# Shaping a minibinder against a HIRAN domain-containing protein

The target is a HIRAN domain-containing protein from Oceanospirillales: MAETMKFSVPIPKGYRIYFGNLDLAGIGYRKDAALKALNSSKAEFILEPEPGNKHDSNAIMVICKTHGFFGLTKRRHIGYIPKDVAAVIAEHDINDLLFRPRSLWIGDRGGLELSFDLLGSKELYSEFFSKS

The starting binder has 91 residues: MKLSLKEILLIIILGLLYDLFEDQIFDLLFKLFGFKEAMDRPYLKNEDGDYYYYPADMSEEEARIYAEFDEQGYETYDEYEEFAEEYRARQ

Modelled complex:
Amino acid sequence: MAETMKFSVPIPKGYRIYFGNLDLAGIGYRKDAALKALNSSKAEFILEPEPGNKHDSNAIMVICKTHGFFGLTKRRHIGYIPKDVAAVIAEHDINDLLFRPRSLWIGDRGGLELSFDLLGSKELYSEFFSKS
Amino acid sequence: MKLSLKEILLIIILGLLYDLFEDQIFDLLFKLFGFKEAMDRPYLKNEDGDYYYYPADMSEEEARIYAEFDEQGYETYDEYEEFAEEYRARQ
């Protein structure tokens, strides 16, 4: 049965949505990793550039890290930032974007669609989106 | 804390076993009960029947506020503060 689950994730003080309601690219090849990542309440999501990517030198991986009882880290690659958004990010030296999941759709046939936001500093918003 | 050496070793062993088998436990629960029931998160259900999963350290009230905040299409922390204040005044 197809299901939609949504997430209530805070926007930290001083932050705002830079890119809203993005669809995670490549999740179809990483369904198991994505489900396990989104199950964890202790998951930390990290944006990690992949400059050696043969298809897109601007590729940005979305990595989920979780920490076990003794601090063992499980690292899961759940997908990519959409290509057009990754290209905009590459034009700027930014290290402070935050991943904010919004909704997960699980289809009858096991397909996954994850919607998310990228958050950034409110103070730097105008600078980031100026073309100069 | 008054723990024997055997009790300390058992806790360590159980922690290591959990770290090794967490994924298999999730896989079994997901197969048996589906993703909704396998989730290790609190949730609420809104008036439209949507499920919203939220961090364990967030109150249910705050989770409802964020759920409605997101449905309005707001984008900034400052809008959250204003919306939350208005929301609480209506209750």

The site has three main parts. The binder's first helix and the loop after it lie against a target helix carrying Leu35, Lys36 and Asn39, and reach a target loop carrying Phe69 and Phe70. A binder strand pairs with the target backbone at Lys6 and Ser8. The binder's last two helices and their connecting loop follow the target from Pro10 to Ile17.

However plausible they look, all structures and binding effects here are computed, not measured. Each design makes replacements in the template, the best binder so far, which is initially the starting sequence.

## The paired strand and the loops on either side

Which binds more strongly, the template or a design with Glu47→Lys + Tyr53→Phe + Thr76→Asn? Neither; they are predicted to be about equivalent, so the template stays. Binder position 53 packs against target Met5 and Phe7 with or without its hydroxyl, and Asn76 rests on target Arg16 as threonine does. Position 47 makes no lasting contact with either charge.

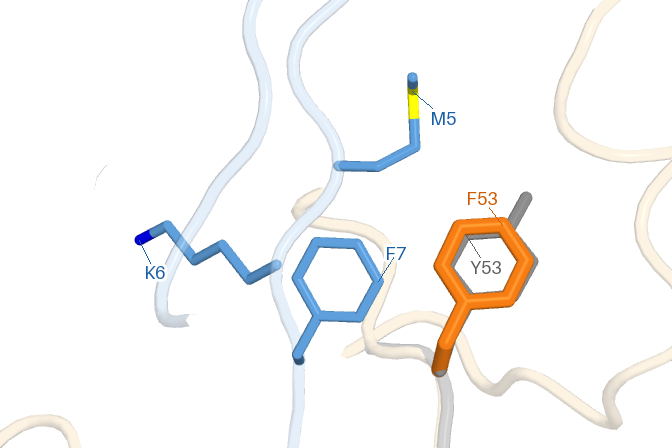
Tyr53→Phe beside target Met5, Lys6 and Phe7, with the old side chain gray, the new one orange and target residues blue. In every panel, a dashed line is a polar contact in that particular model; the description keeps to bonds found in a majority of the models.

How does Tyr53→Phe alone affect the thermodynamic favourability of binding? It is essentially unaffected in the prediction, and the template stays. The ring keeps its packing, and the hydrogen bonds to target Lys6 and Ser8 run from backbone to backbone, so the hydroxyl appears dispensable.

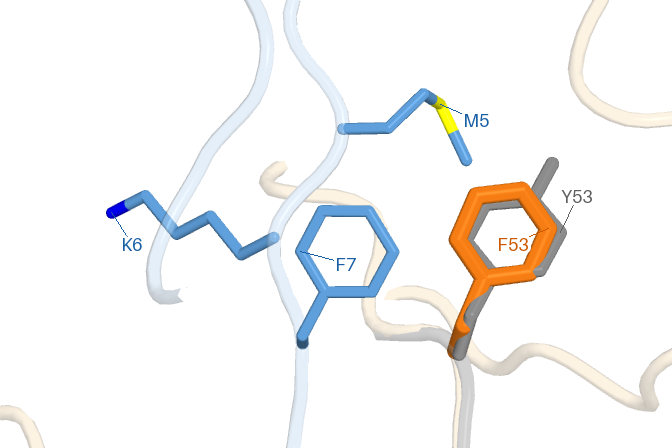
Tyr53→Phe with target Met5, Lys6 and Phe7.

How would binding shift if the binder took on Phe35→Gln + Thr76→Gln? It is predicted to weaken, and the design is set aside. In the template, Phe35 sits among target Met5, Leu35, Leu38, Leu104 and Ile106, while Thr76 touches target Arg16. The new design cannot be placed reliably on the target. A polar amide plausibly suits that hydrophobic patch poorly, but neither replacement is tested alone.

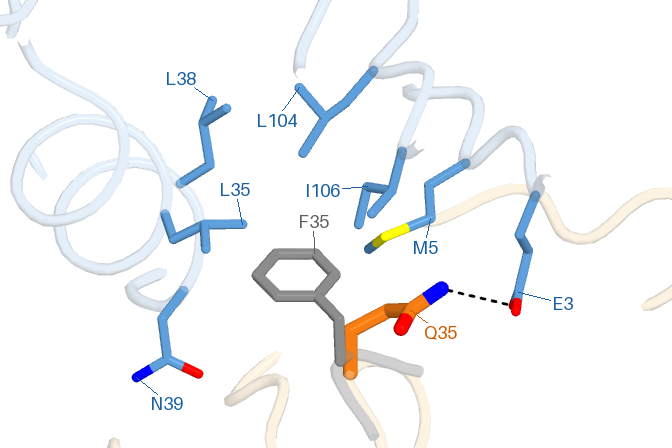
Phe35→Gln with target Met5, Leu35, Leu38, Leu104 and Ile106.

Does Tyr51→Trp favour or disfavour binding? By the computation it does neither, and it is not kept. Both residues make a backbone hydrogen bond with target Lys6. The larger ring also reaches target Met5, but contacts elsewhere come and go, with no evident net benefit.

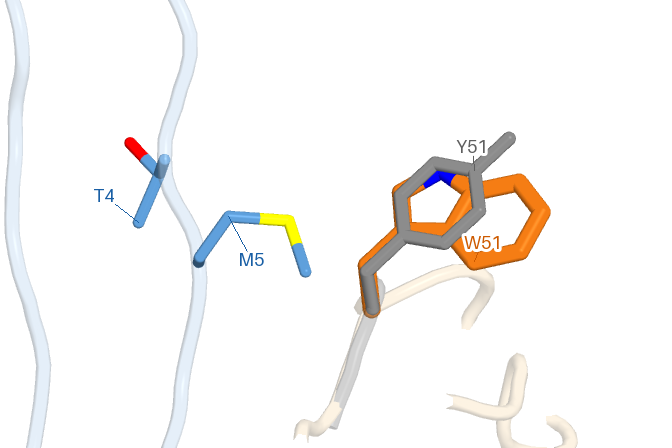
Tyr51→Trp beside target Thr4 and Met5.

What does Tyr53→Phe + Glu75→Lys do to affinity? It raises the predicted affinity, and this design becomes the template. Since Tyr53→Phe alone is neutral, Lys75 is the likely contributor. The contacts do not explain why: position 75 keeps its packing and backbone hydrogen bond with target Ile17, but trades a salt bridge to target Arg16 for a close approach of like charges.

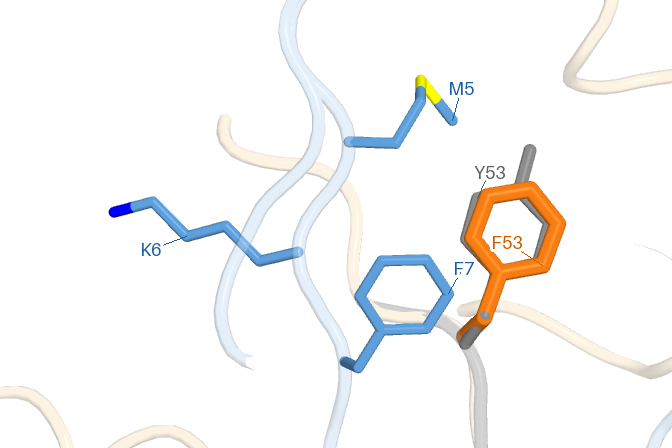
Tyr53→Phe against target Met5, Lys6 and Phe7.

## Charged contacts and aromatic loop residues

Ranked against the new template, does Asp78→Glu bind more strongly? The two look equivalent in the model, so Asp78 stays. Either acid, on the binder's third helix, forms a salt bridge with target Lys122. The longer glutamate adds packing against that lysine, apparently to little effect.

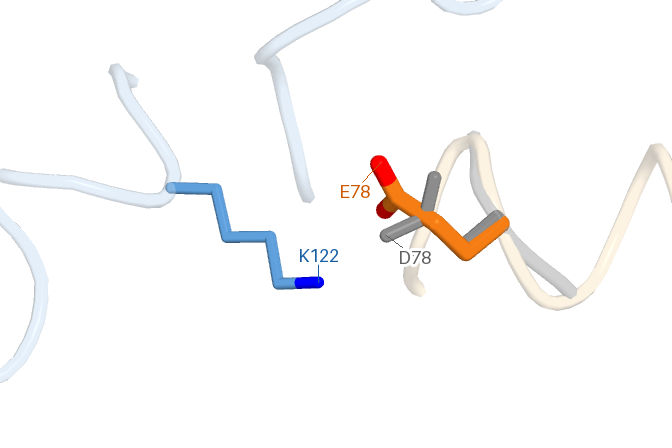
Asp78→Glu beside target Lys122.

What happens to the favourability of binding with Asp23→Tyr + Arg41→His? It is computed to go down, so both are dropped. Asp23, on the first helix, forms salt bridges with target Lys74 and Arg76, whereas the neutral tyrosine hydrogen-bonds to target Asp32. Binder Asp27 also loses its bridge to target Lys36. In the loop, His41 keeps arginine's hydrogen bond to the backbone of target Ser40 but not that to Leu38. Either replacement could be responsible.

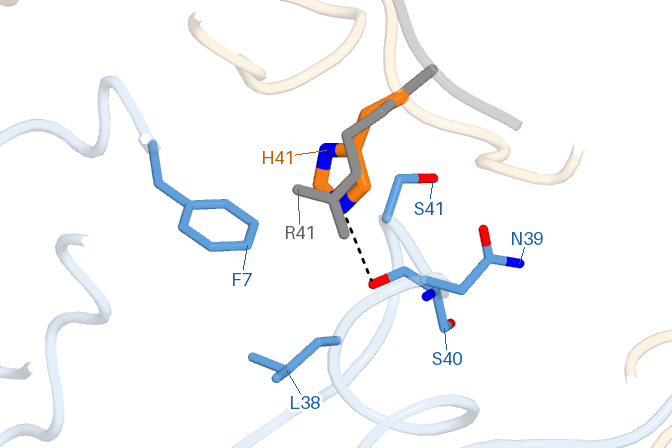
Arg41→His with target Phe7, Leu38, Asn39, Ser40 and Ser41.

Which way would binding move with Phe35→Lys + Asp70→His? It is expected to weaken greatly, and the template stands. No dependable bound arrangement emerges. Lys35 would bring a charge into the hydrophobic patch, and His70 would give up aspartate's salt bridge to target Arg100. Both are plausible costs, though their shares are unknown.

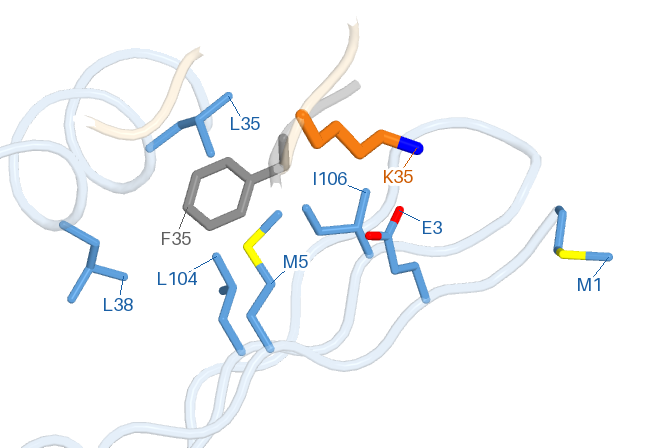
Phe35→Lys with target Met5, Leu35, Leu38, Leu104 and Ile106.

Is binding favoured or disfavoured by Tyr74→Lys? It is strongly disfavoured in the prediction, so the tyrosine stays. Binder Tyr74 only grazes target Ile17, yet the design has no reliable placement without it. Direct contacts do not account for this; the ring may instead support the loop between the binder's last two helices.

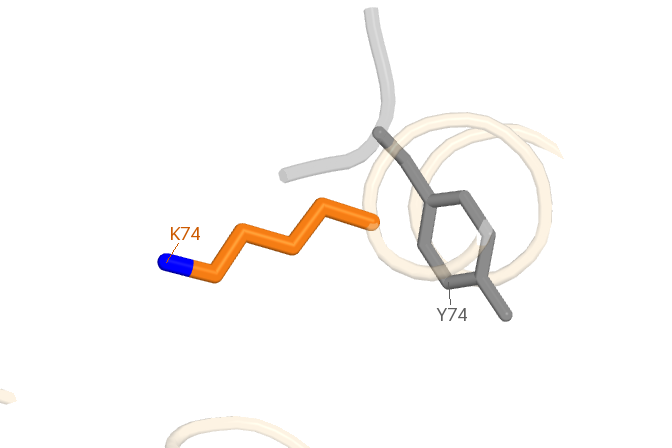
Tyr74→Lys, with the design laid onto the template's pose and no target residue near enough to draw.

What does Arg41→Asp do to affinity? It reduces the modelled affinity and is not kept. Arginine hydrogen-bonds to the backbone of target Leu38 and Ser40, while aspartate bonds to target Ser41 instead. A short acid probably cannot stand in for a long hydrogen-bond donor here. The earlier His41 design also lacks the bond to target Leu38.

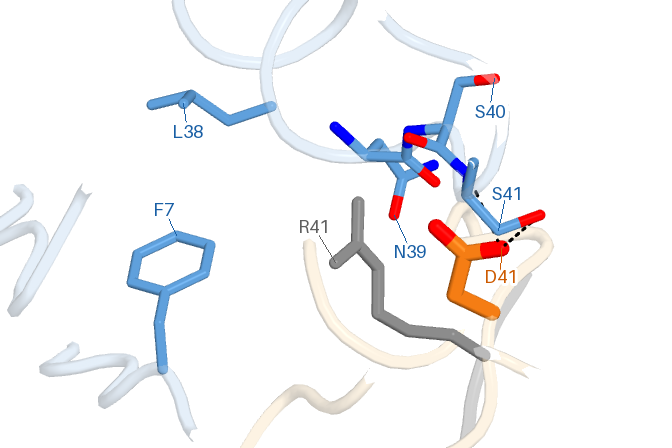
Arg41→Asp with target Phe7, Leu38, Asn39, Ser40 and Ser41.

## The helices and their adjoining loops

Which is the stronger binder, the template or Asp19→Glu? The new design is predicted to be stronger and becomes the template. Both acids, on the first helix, lie against target Gly68 and hydrogen-bond to the backbone of target Phe69. Extra reach may suit this target loop, but the contacts offer no clear explanation: packing on target Phe69 and a hydrogen bond to target Lys74 actually disappear.

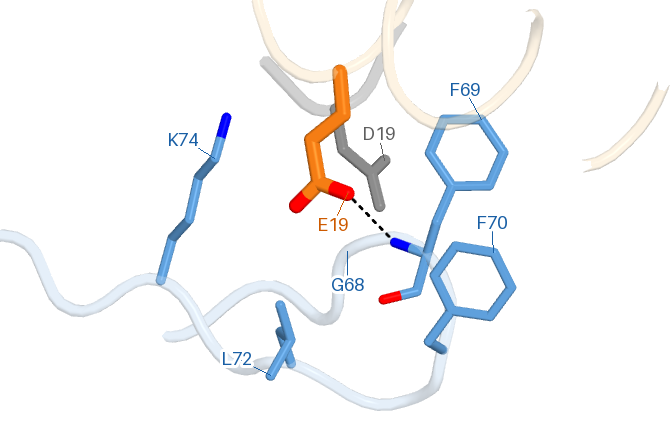
Asp19→Glu with target Gly68, Phe69, Phe70, Leu72 and Lys74.

How does the favourability of binding respond to Tyr66→Trp? It goes up in the computation, and Trp66 joins the template. On the second helix, tyrosine rests on target Pro10 and hydrogen-bonds to the backbone of target Ile11. Tryptophan gives up that bond but packs against both residues, suggesting that a broader nonpolar face is worth more here.

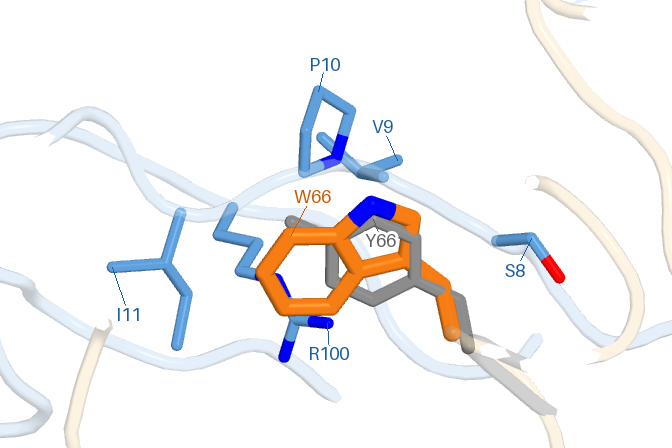
Tyr66→Trp with target Ser8, Val9, Pro10, Ile11 and Arg100.

How would binding shift with Phe30→Tyr + Asp40→Asn + Arg41→Lys? It is predicted to strengthen, and all three are carried forward. Tyr30 only brushes target Leu35 and Ile106, where phenylalanine packs on that leucine. Position 40 keeps its backbone hydrogen bond to target Asn39, and Lys41 keeps the bond to target Leu38 while losing that to Ser40. Binder Tyr52 gains contact with target Phe7. These modest changes single out no one replacement.

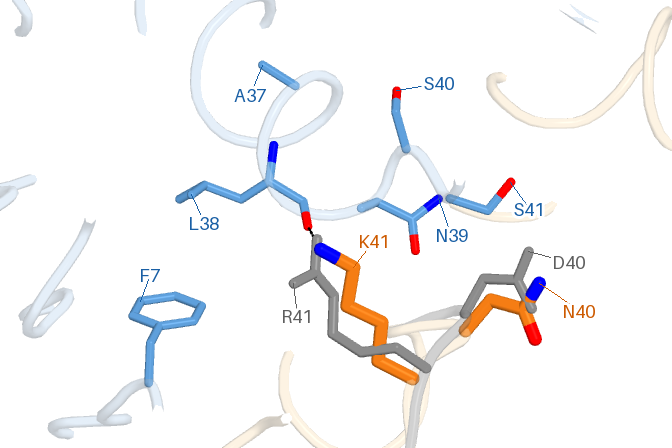
Arg41→Lys + Asp40→Asn with target Leu38, Asn39, Ser40 and Ser41.

Does Trp66→Tyr + Lys75→Val + Tyr77→Glu work for or against binding? Against it, in the model, so the template is unchanged. Val75 preserves the contacts with target Ile17, but Glu77 loses tyrosine's packing on target Pro12 and its backbone hydrogen bond with target Tyr15. Restoring Tyr66 also undoes an earlier gain, so the decline cannot be assigned to position 77 alone.

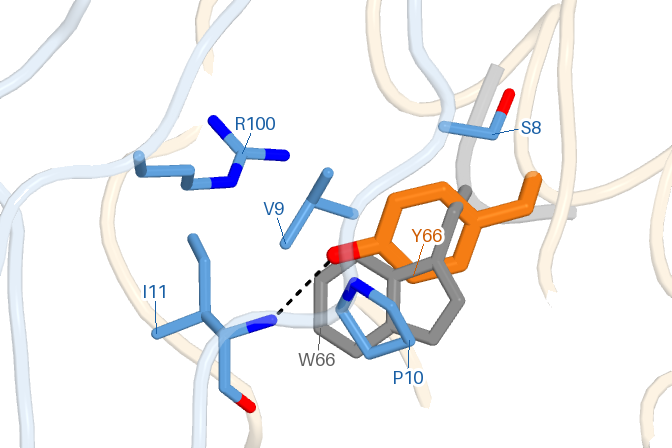
Trp66→Tyr with target Ser8, Val9, Pro10, Ile11 and Arg100.

What does Gly15→Ala + Ala67→His do to affinity? It leaves the predicted affinity about the same, and neither is adopted. The methyl group of Ala15 turns a glancing contact with target Phe70 into packing. His67 merely skims target Lys6 and Ser8, remaining as peripheral as alanine.

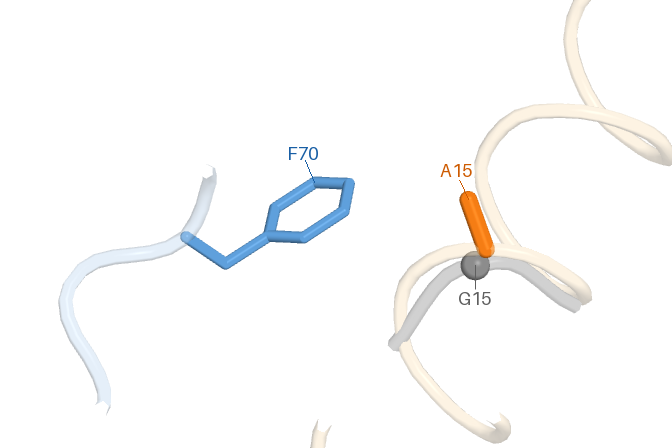
Gly15→Ala beside target Phe70.

Between Leu16→Gln and the template, which binds more strongly? Neither stands out in the prediction, so Leu16 remains. Leucine touches target Phe70 and glutamine touches both target Phe69 and Phe70, while binder Glu19 loses hydrogen bonds to the backbone of target Phe70 and Leu72. Position 16 seems to tolerate a polar side chain of similar size.

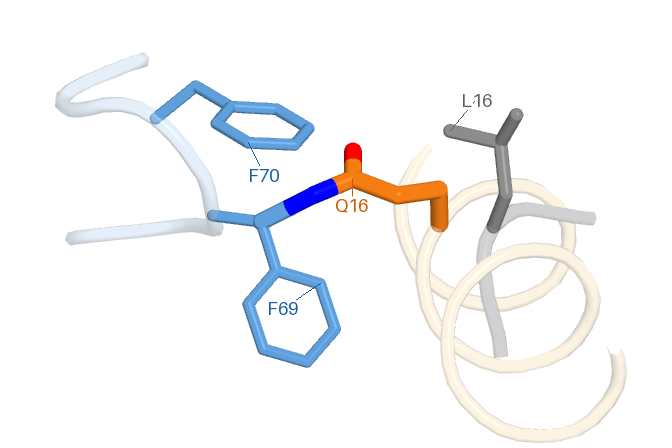
Leu16→Gln beside target Phe69 and Phe70.

## The whole interface

The best design carries Asp19→Glu + Phe30→Tyr + Asp40→Asn + Arg41→Lys + Tyr53→Phe + Tyr66→Trp + Glu75→Lys. It is predicted to bind far better than the starting binder, with a confidently modelled interface.

Its sequence is: MKLSLKEILLIIILGLLYELFEDQIFDLLYKLFGFKEAMNKPYLKNEDGDYYFYPADMSEEEARIWAEFDEQGYKTYDEYEEFAEEYRARQ

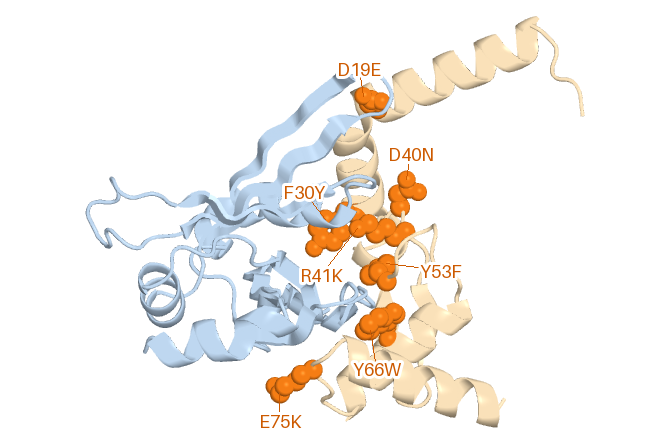
The final complex, with the target pale blue, the binder pale orange and side chains that differ from the start as orange spheres.

The predictions favour a binder that pairs a strand with target Lys6 and Ser8 and covers the surrounding nonpolar surfaces with rings. Binder Phe35 fills the patch around target Leu35, Leu104 and Ile106, Trp66 covers target Pro10 and Ile11, and Tyr77 lies along target Ile11 to Lys13. Either tyrosine or phenylalanine serves at position 53, and Tyr74 is worth keeping despite its scant contact.

Among the binder's polar positions, they favour glutamate at 19 against the target loop, aspartate at 23 facing target Lys74 and Arg76, and a long donor, lysine or arginine, at 41 to reach the backbone of target Leu38. The best design also keeps Asp70 opposite target Arg100 and Arg102, and lysine appears preferable to glutamate at 75, for reasons the contacts leave open.

The clearest choices to avoid in the binder are aspartate at 41 and lysine at 74. Polar or charged residues at 35, glutamate at 77 and loss of the acids at 23 or 70 also accompany weaker predicted binding, though each is seen only alongside other replacements.